# Reshaping a minibinder against a helix-turn-helix protein

A phenylalanine, flanked by histidine and methionine side chains, sits at the centre of a largely hydrophobic site on this target, a putative DNA-binding helix-turn-helix protein from Candidatus Terasakiella magnetica.

Target sequence: MNKGEFIKIAQFLTGEKEKWLDQMHVLTQISKPHLVSYGKGERDIPNVHALFLRHMYYLLKVYPDLYVDLNVLMRKPVTCDETLPNYKDISQKTALLGKIKSLEQQLRKIHRLSDIDKSNDD

Starting minibinder, 64 residues: QEEEEEEEGGSLSEEKRRAIAALLSFARHFRAYNSGDISYDEFMEFYQRLLKNNPDIAKYLKKI

Computed backbone of the complex, before any changes:
């Protein structure tokens, strides 16, 4: 994988033309110095990194609606403030609803253990 | 009105649901490898298992 292919994939995965570095680090857990070196062509890209990047690129090209599911489920910590993406992909909506239900079940367990539910009734 | 919530994600196929699960599992294992939580060999074992368990996706993930 050369730097041109790497940059193209990084821009695609993050949706950023120039400021993809922070989001690429969050998504991949590859260190920022390594990501910068890959973009400059100063360091060879390991086969395992190339494998992941090409497969992610291919899957998101074939199933573009997975792009939002990936960001939501990976818990992209950046200022992604759409807990509710503005689009009609039902696959992504279904995944979000399942996540919400799971979190609600966890909160119910916490409320039963901590008596938070009783302090809220009044 | 109940069918609106239970519709199959508006034409979402089982193939798409499996692609979502595979993509997330792949991303989590790759991130674990980069964080040092699993080894290269463990990641490659996971990758081979992913292809074996997801034959529909395997033809899209041939190799690099």
């Amino acid at each position: 994988m050369n730097k041109g292919e790497f940059i193209k994939i990084a821009q695609f995965l993050t949706g950023e033309k120039e400021k993809w570095l922070d989001q690429m680090h969050v998504l991949t857990q590859i260190s920022k110095p390594h990501l910068v070196s890959y973009g400059k062509g100063e360091r060879d890209i390991p086969n395992v990194h190339a494998l992941f990047l090409r497969h992610m690129y291919y899957l998101l090209k074939v199933y573009p609606d997975l792009y939002v599911d990936l960001n939501v489920l990976m818990r992209k910590p950046v200022t992604c403030d759409e807990t509710l993406p503005n689009y009609k992909d039902i696959s992504q909506k279904t995944a979000l609803l399942g996540k919400i239900k799971s979190l609600e079940q966890q909160l119910r367990k916490i409320h039963r253990l901590s008596d938070i539910d009783k302090s809220n009734d009044d | 009105q109940e069918e609106e919530e239970e519709e199959e994600g508006g034409s979402l196929s089982e193939e798409k649901r499996r692609a979502i699960a595979a993509l997330l599992s792949f991303a989590r294992h790759f991130r674990a490898y980069n964080s040092g939580d699993i080894s290269y060999d463990e990641f490659m074992e996971f990758y081979q298992r992913l292809l074996k368990n997801n034959p529909d996706i395997a033809k899209y993930l041939k190799k690099i």

The binder lays its first helix across that phenylalanine, target F52, while its second and third helices reach the target stretch from V48 to Y58. All structures and outcomes here are predictions, with no measured affinity behind them. Each design is compared with the parent, the best design so far.

## 1. I20R

Binder I20, on helix 1, rests against target L66. With arginine there, the design ranks higher and becomes the parent. R20 keeps the L66 contact and forms a salt bridge with target D69. Its long stem and charged tip probably suit this boundary between nonpolar and acidic surface, though the pose also shifts.

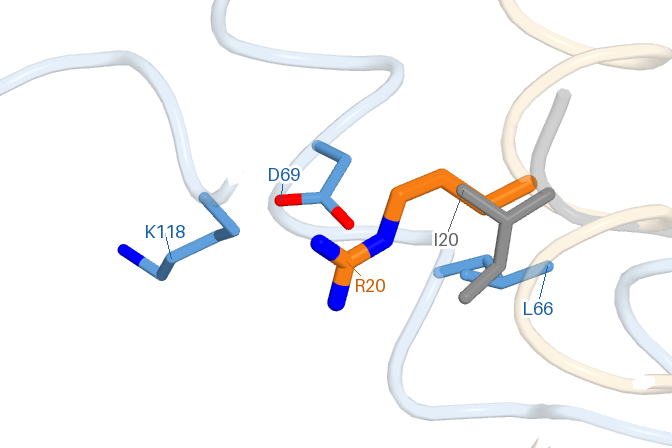
I20R beside target L66 and D69, with the old side chain gray, the new one orange and target residues blue. Here and below, any dashes link polar atoms that lie close in one sampled model; a bond that most other predictions lack is treated as absent in the text.

## 2. E15D

Binder E15, early in helix 1, only grazes target Y63 in the parent. Shortening it leaves the rank about the same, and the parent stays. D15 is equally peripheral and keeps the charge.

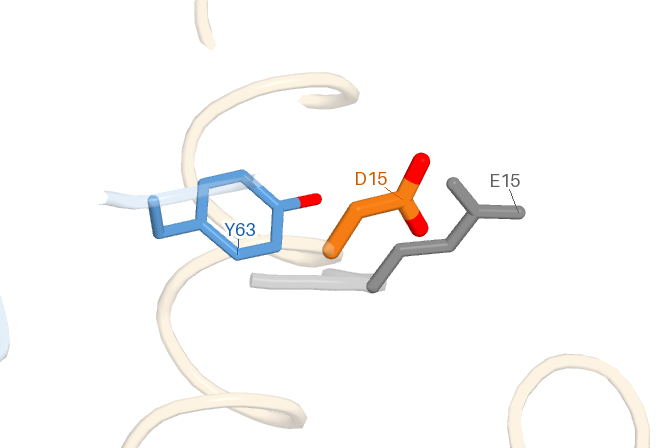
E15D beside target Y63.

## 3. K16R, R20L, L24Y, I57V

Binder K16 contacts target Y63 and D65, R20 pairs with target D69, and L24 meets target D69 and L73. On helix 3, binder I57 touches target H55, Y58 and L59. The combination ranks about level and is set aside. L20 loses the salt bridge and V57 has no steady contact, while R16 keeps its partners and Y24 hydrogen-bonds to target D69. Gains and losses may cancel.

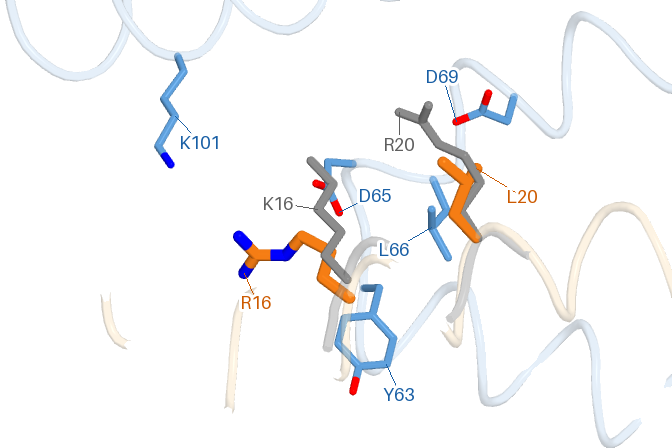
K16R and R20L near target Y63, D65, L66 and D69.

## 4. E15K, K16R, R20I, A27V

Binder E15 and K16 lie by target Y63, K16 and R20 pair with target D65 and D69 respectively, and A27 touches target F52. The modelled interaction holds steady, so the parent remains. I20 gives up its salt bridge, but V27 reaches target L27, F52, M56 and L73. That added nonpolar contact may compensate.

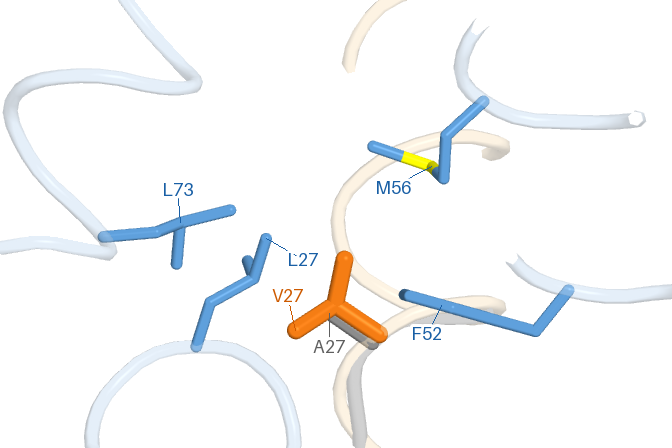
A27V among target L27, F52, M56 and L73.

## 5. L12S

Binder L12, near the start of helix 1, brushes target Y63. Serine makes no appreciable difference to the rank and is not kept. It too scarcely reaches Y63, suggesting that this position contributes little.

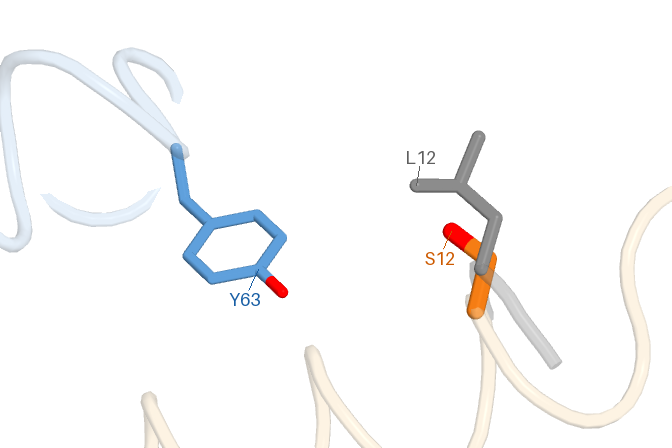
L12S beside target Y63.

## 6. R31F

On helix 1, binder R31 hydrogen-bonds to the backbone of target L73 and K76 and lies against target M74 and V78. The modelled interaction gets weaker, and the replacement is dropped. F31 touches target T28, Q29 and M74 in a shifted pose. Its ring cannot donate hydrogen bonds, which is the likely cost.

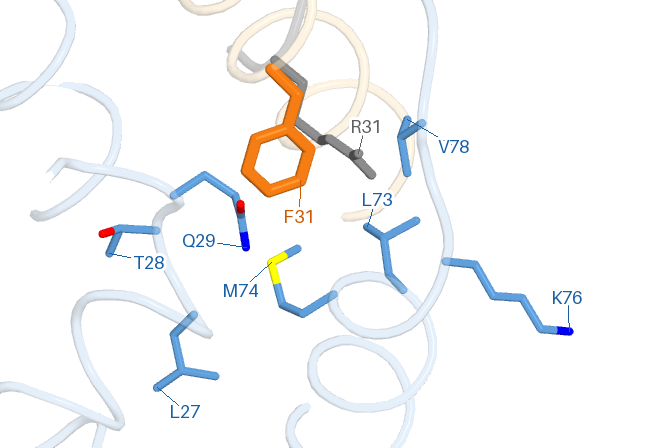
R31F near target T28, Q29, L73, M74, K76 and V78.

## 7. R20K, R31Y, A32E, D56A

Binder R20 pairs with target D69 and R31 bonds to the target backbone, while A32 and D56 skim target L84 and Y58 respectively. This design ranks far lower and is discarded. Its placement is too uncertain to read contacts from. Changing both arginines may be responsible, but no replacement is isolated.

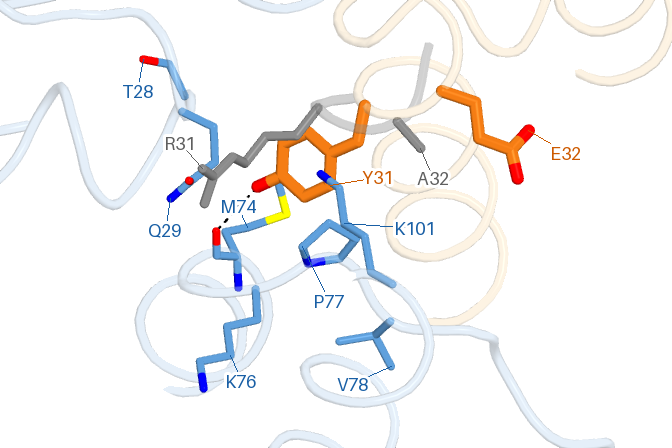
R31Y and A32E near target T28, Q29, M74, K76 and V78.

## 8. F26L

Binder F26, midway along helix 1, sits against target L51, F52 and H55. The modelled interaction gets stronger, giving a new parent. L26 retains target F52 and H55 and trades L51 for M56. The smaller, branched side chain may let the helix settle better: as the pose adjusts, binder E15 gains a hydrogen bond to target Y63, and binder R31 one to the backbone of target V26.

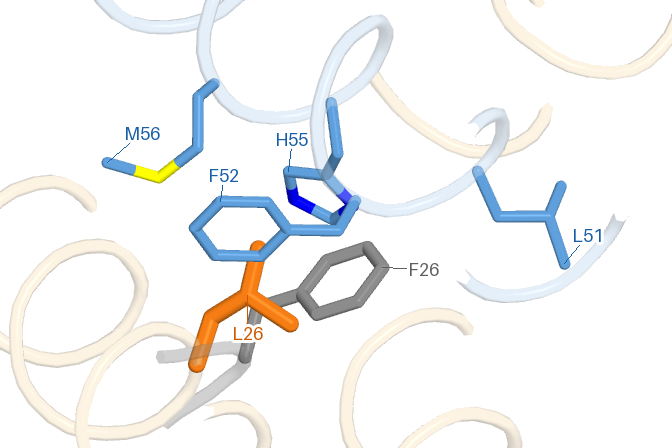
F26L among target L51, F52, H55 and M56.

## 9. A19V, R31Q, I57G, Y60F

Binder A19 touches target Y63, and R31 now bonds to the backbone of target V26, L27 and L73. Binder I57 meets target H55, Y58 and L59, sharing Y58 with binder Y60. The rank hardly moves, and the parent stands. Q31 preserves the bonds to V26 and L27, suggesting that a neutral donor can serve here. G57 loses most contact, perhaps offset as V19 adds target L66 and F60 adds target R54 and H55.

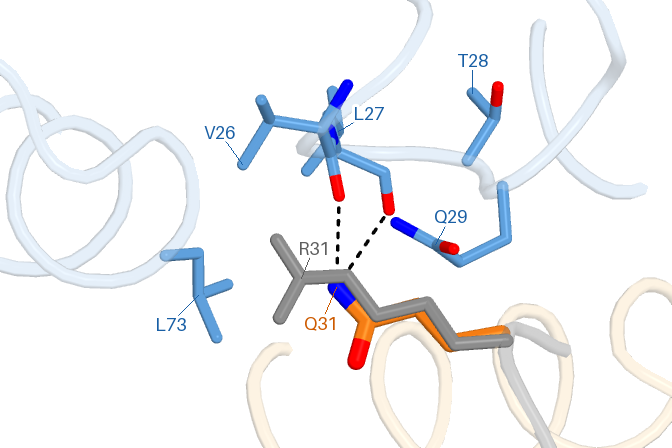
R31Q near target V26, L27, Q29 and L73.

## 10. L23V, N34H, Y40M, L50H

Binder L23 contacts target M56, L59 and D69, while N34 hydrogen-bonds to target H49 and the T28 backbone. On helix 2, binder Y40 and L50 touch target V48 and H55 respectively. The modelled interaction gets far weaker, and the set is dropped. H34 exchanges both bonds for one to the target Q29 backbone, and M40 nearly loses V48. V23 keeps nonpolar partners, and H50 stays against H55. Disrupted hydrogen bonding is one plausible cause among several.

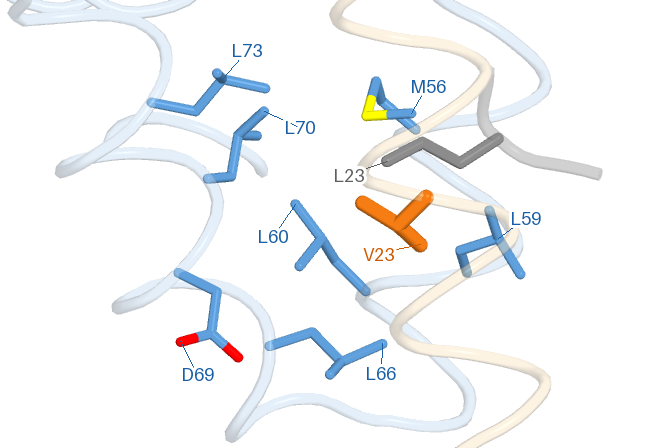
L23V among target M56, L59, L66, D69 and L70.

## 11. A27R

Binder A27 lightly touches target L27, F52 and L73. Arginine ranks lower and is not retained. R27 bonds to the backbone of target V26 and L27, but binder R31 loses its bonds to target L27 and L73, and binder L26 leaves target M56. The long side chain appears to compete with R31 and displace the helix.

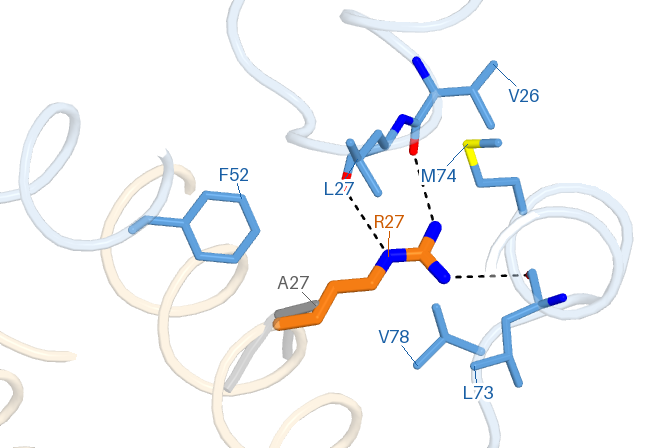
A27R near target V26, L27, F52 and L73.

## 12. A19S

Binder A19 rests its methyl group against target Y63. Adding a hydroxyl weakens the modelled interaction, so alanine stays. S19 still touches Y63, but the pose moves, separating binder E15 from Y63 and binder L26 from target M56. With valine tolerated in design 9, this position seems to prefer a nonpolar group.

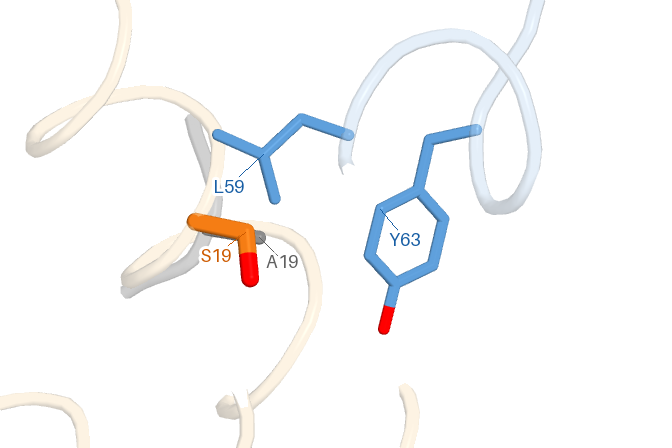
A19S beside target L59 and Y63.

## 13. L24F

Binder L24 leans on target L73. The phenylalanine design ranks alongside the parent and does not replace it. F24 reaches target D69 as well as L73, but the extra contact apparently adds little.

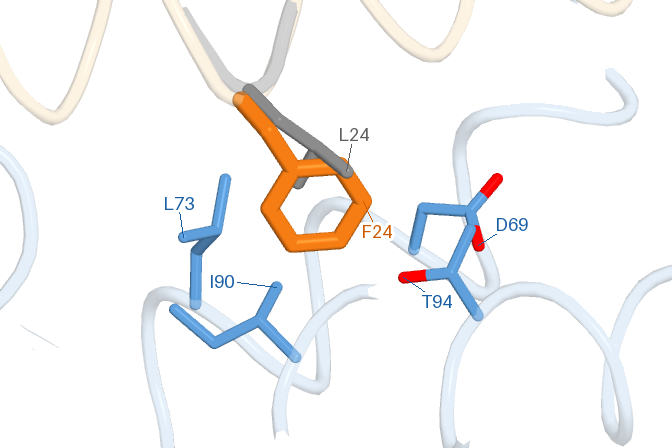
L24F near target D69 and L73.

## 14. R20N, F30L, N34L, D56L

Binder F30 nestles among target T28, I30, V48, H49 and F52, and N34 bonds to target T28 and H49. Binder R20 pairs with target D69, and D56 grazes target Y58. The rank falls steeply, leaving the parent in place. No reliable pose emerges. Losing an aromatic anchor and several polar links together could explain this, though their shares are unknown.

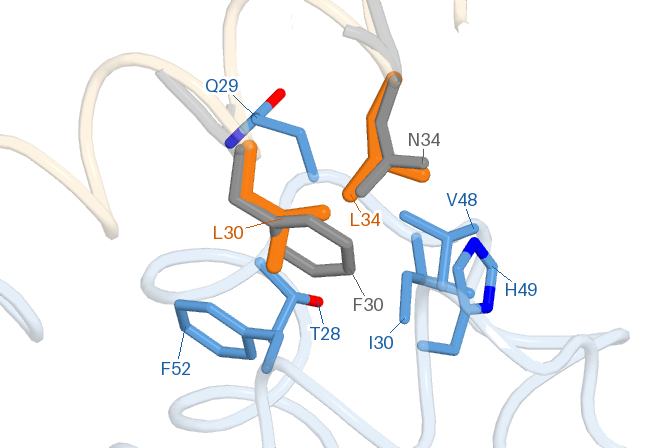
F30L and N34L near target T28, Q29, I30, V48, H49 and F52.

## 15. E15K, K16R, S35R, D37K

Binder E15 hydrogen-bonds to target Y63, and K16 pairs with target D65. At the other end of helix 1, binder S35 brushes target Q29, while D37, in the following loop, has no steady partner. The design ranks higher, and all four replacements enter the parent.

R35 lies against target Q29 and V78, and binder R31 also gains V78. K37 just reaches target Y87, while K15 and R16 lose the earlier polar links but remain by Y63. Added contact with the target's loops may help, as may the more positive charge, but no single replacement can be credited.

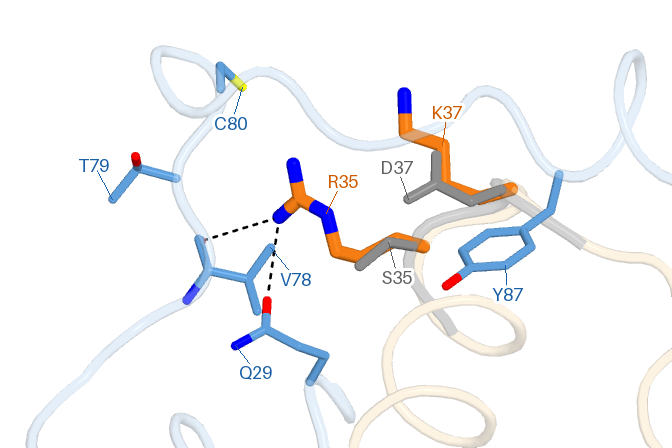
S35R and D37K near target Q29, V78 and Y87.

## 16. D56N

Binder D56, on helix 3, makes only glancing contact with target Y58. Removing its charge leaves the modelled interaction much as it is, and the parent stays. N56 remains just as marginal, which probably explains the indifference.

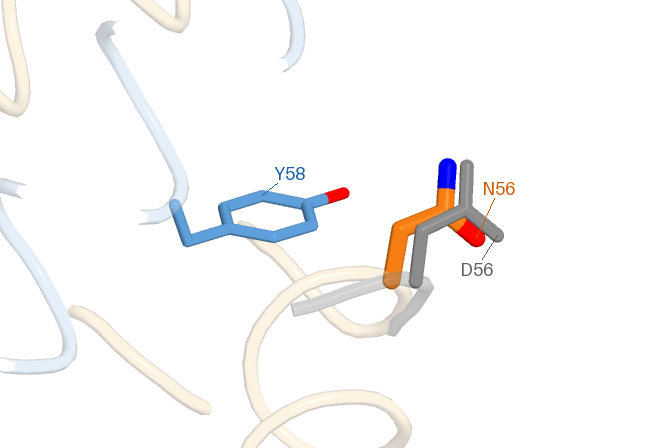
D56N beside target Y58.

## 17. I57V

Binder I57 lies against target H55 and Y58. Valine ranks about the same and is not adopted. It keeps both contacts, so the extra methyl group seems dispensable.

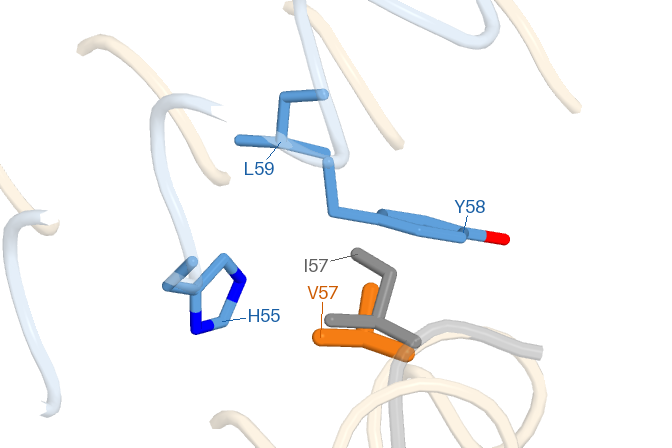
I57V near target H55, Y58 and L59.

## 18. R20Y

Binder R20 runs along target L66 and forms its salt bridge with target D69. With tyrosine, the modelled interaction gets far weaker, and arginine stays. Y20 touches both residues without the charge pair, and binder L23 and A27 lose target D69 and L73 respectively. Designs 3 and 4 lose the same bridge amid other changes without falling, so a poor fit of the rigid ring may add to the cost.

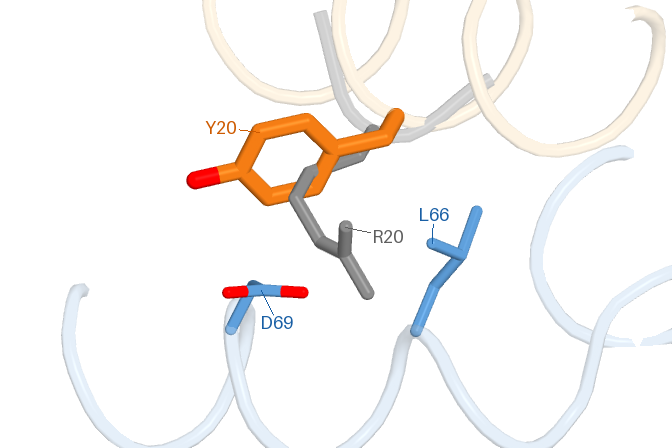
R20Y beside target L66 and D69.

## What the target wants

Design 15 is the best overall and ranks far above the start. It carries E15K, K16R, I20R, F26L, S35R and D37K, and its interface is predicted with confidence.

Final sequence: QEEEEEEEGGSLSEKRRRARAALLSLARHFRAYNRGKISYDEFMEFYQRLLKNNPDIAKYLKKI

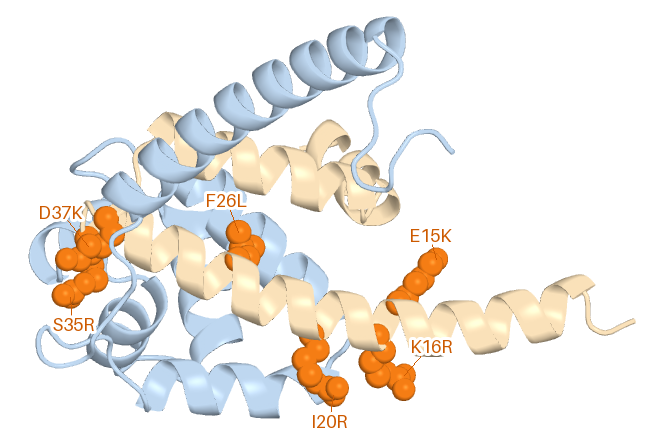
The final complex, with the target pale blue, the binder pale orange and side chains that differ from the start as orange spheres.

The predictions favor a nonpolar face on binder helix 1: a small group at 19, leucines at 23 and 26 against target M56, and a compact residue at 27. Binder F30 and N34 supply an aromatic ring and hydrogen bonds near target T28 and H49, although they, like binder L23, are changed only in combination. Binder F43, Y47, L50, I57 and Y60 add supporting contacts from the other helices.

Around this core, the models prefer arginine at binder 20 to pair with target D69, and a flexible hydrogen-bond donor at 31 to reach the target backbone. Basic residues at binder 15, 16, 35 and 37 are favored as a set, while positions 12, 24, 56 and 57 tolerate the single replacements tried. The predictions argue against aromatic rings at binder 20 or 31, arginine at 27 and serine at 19.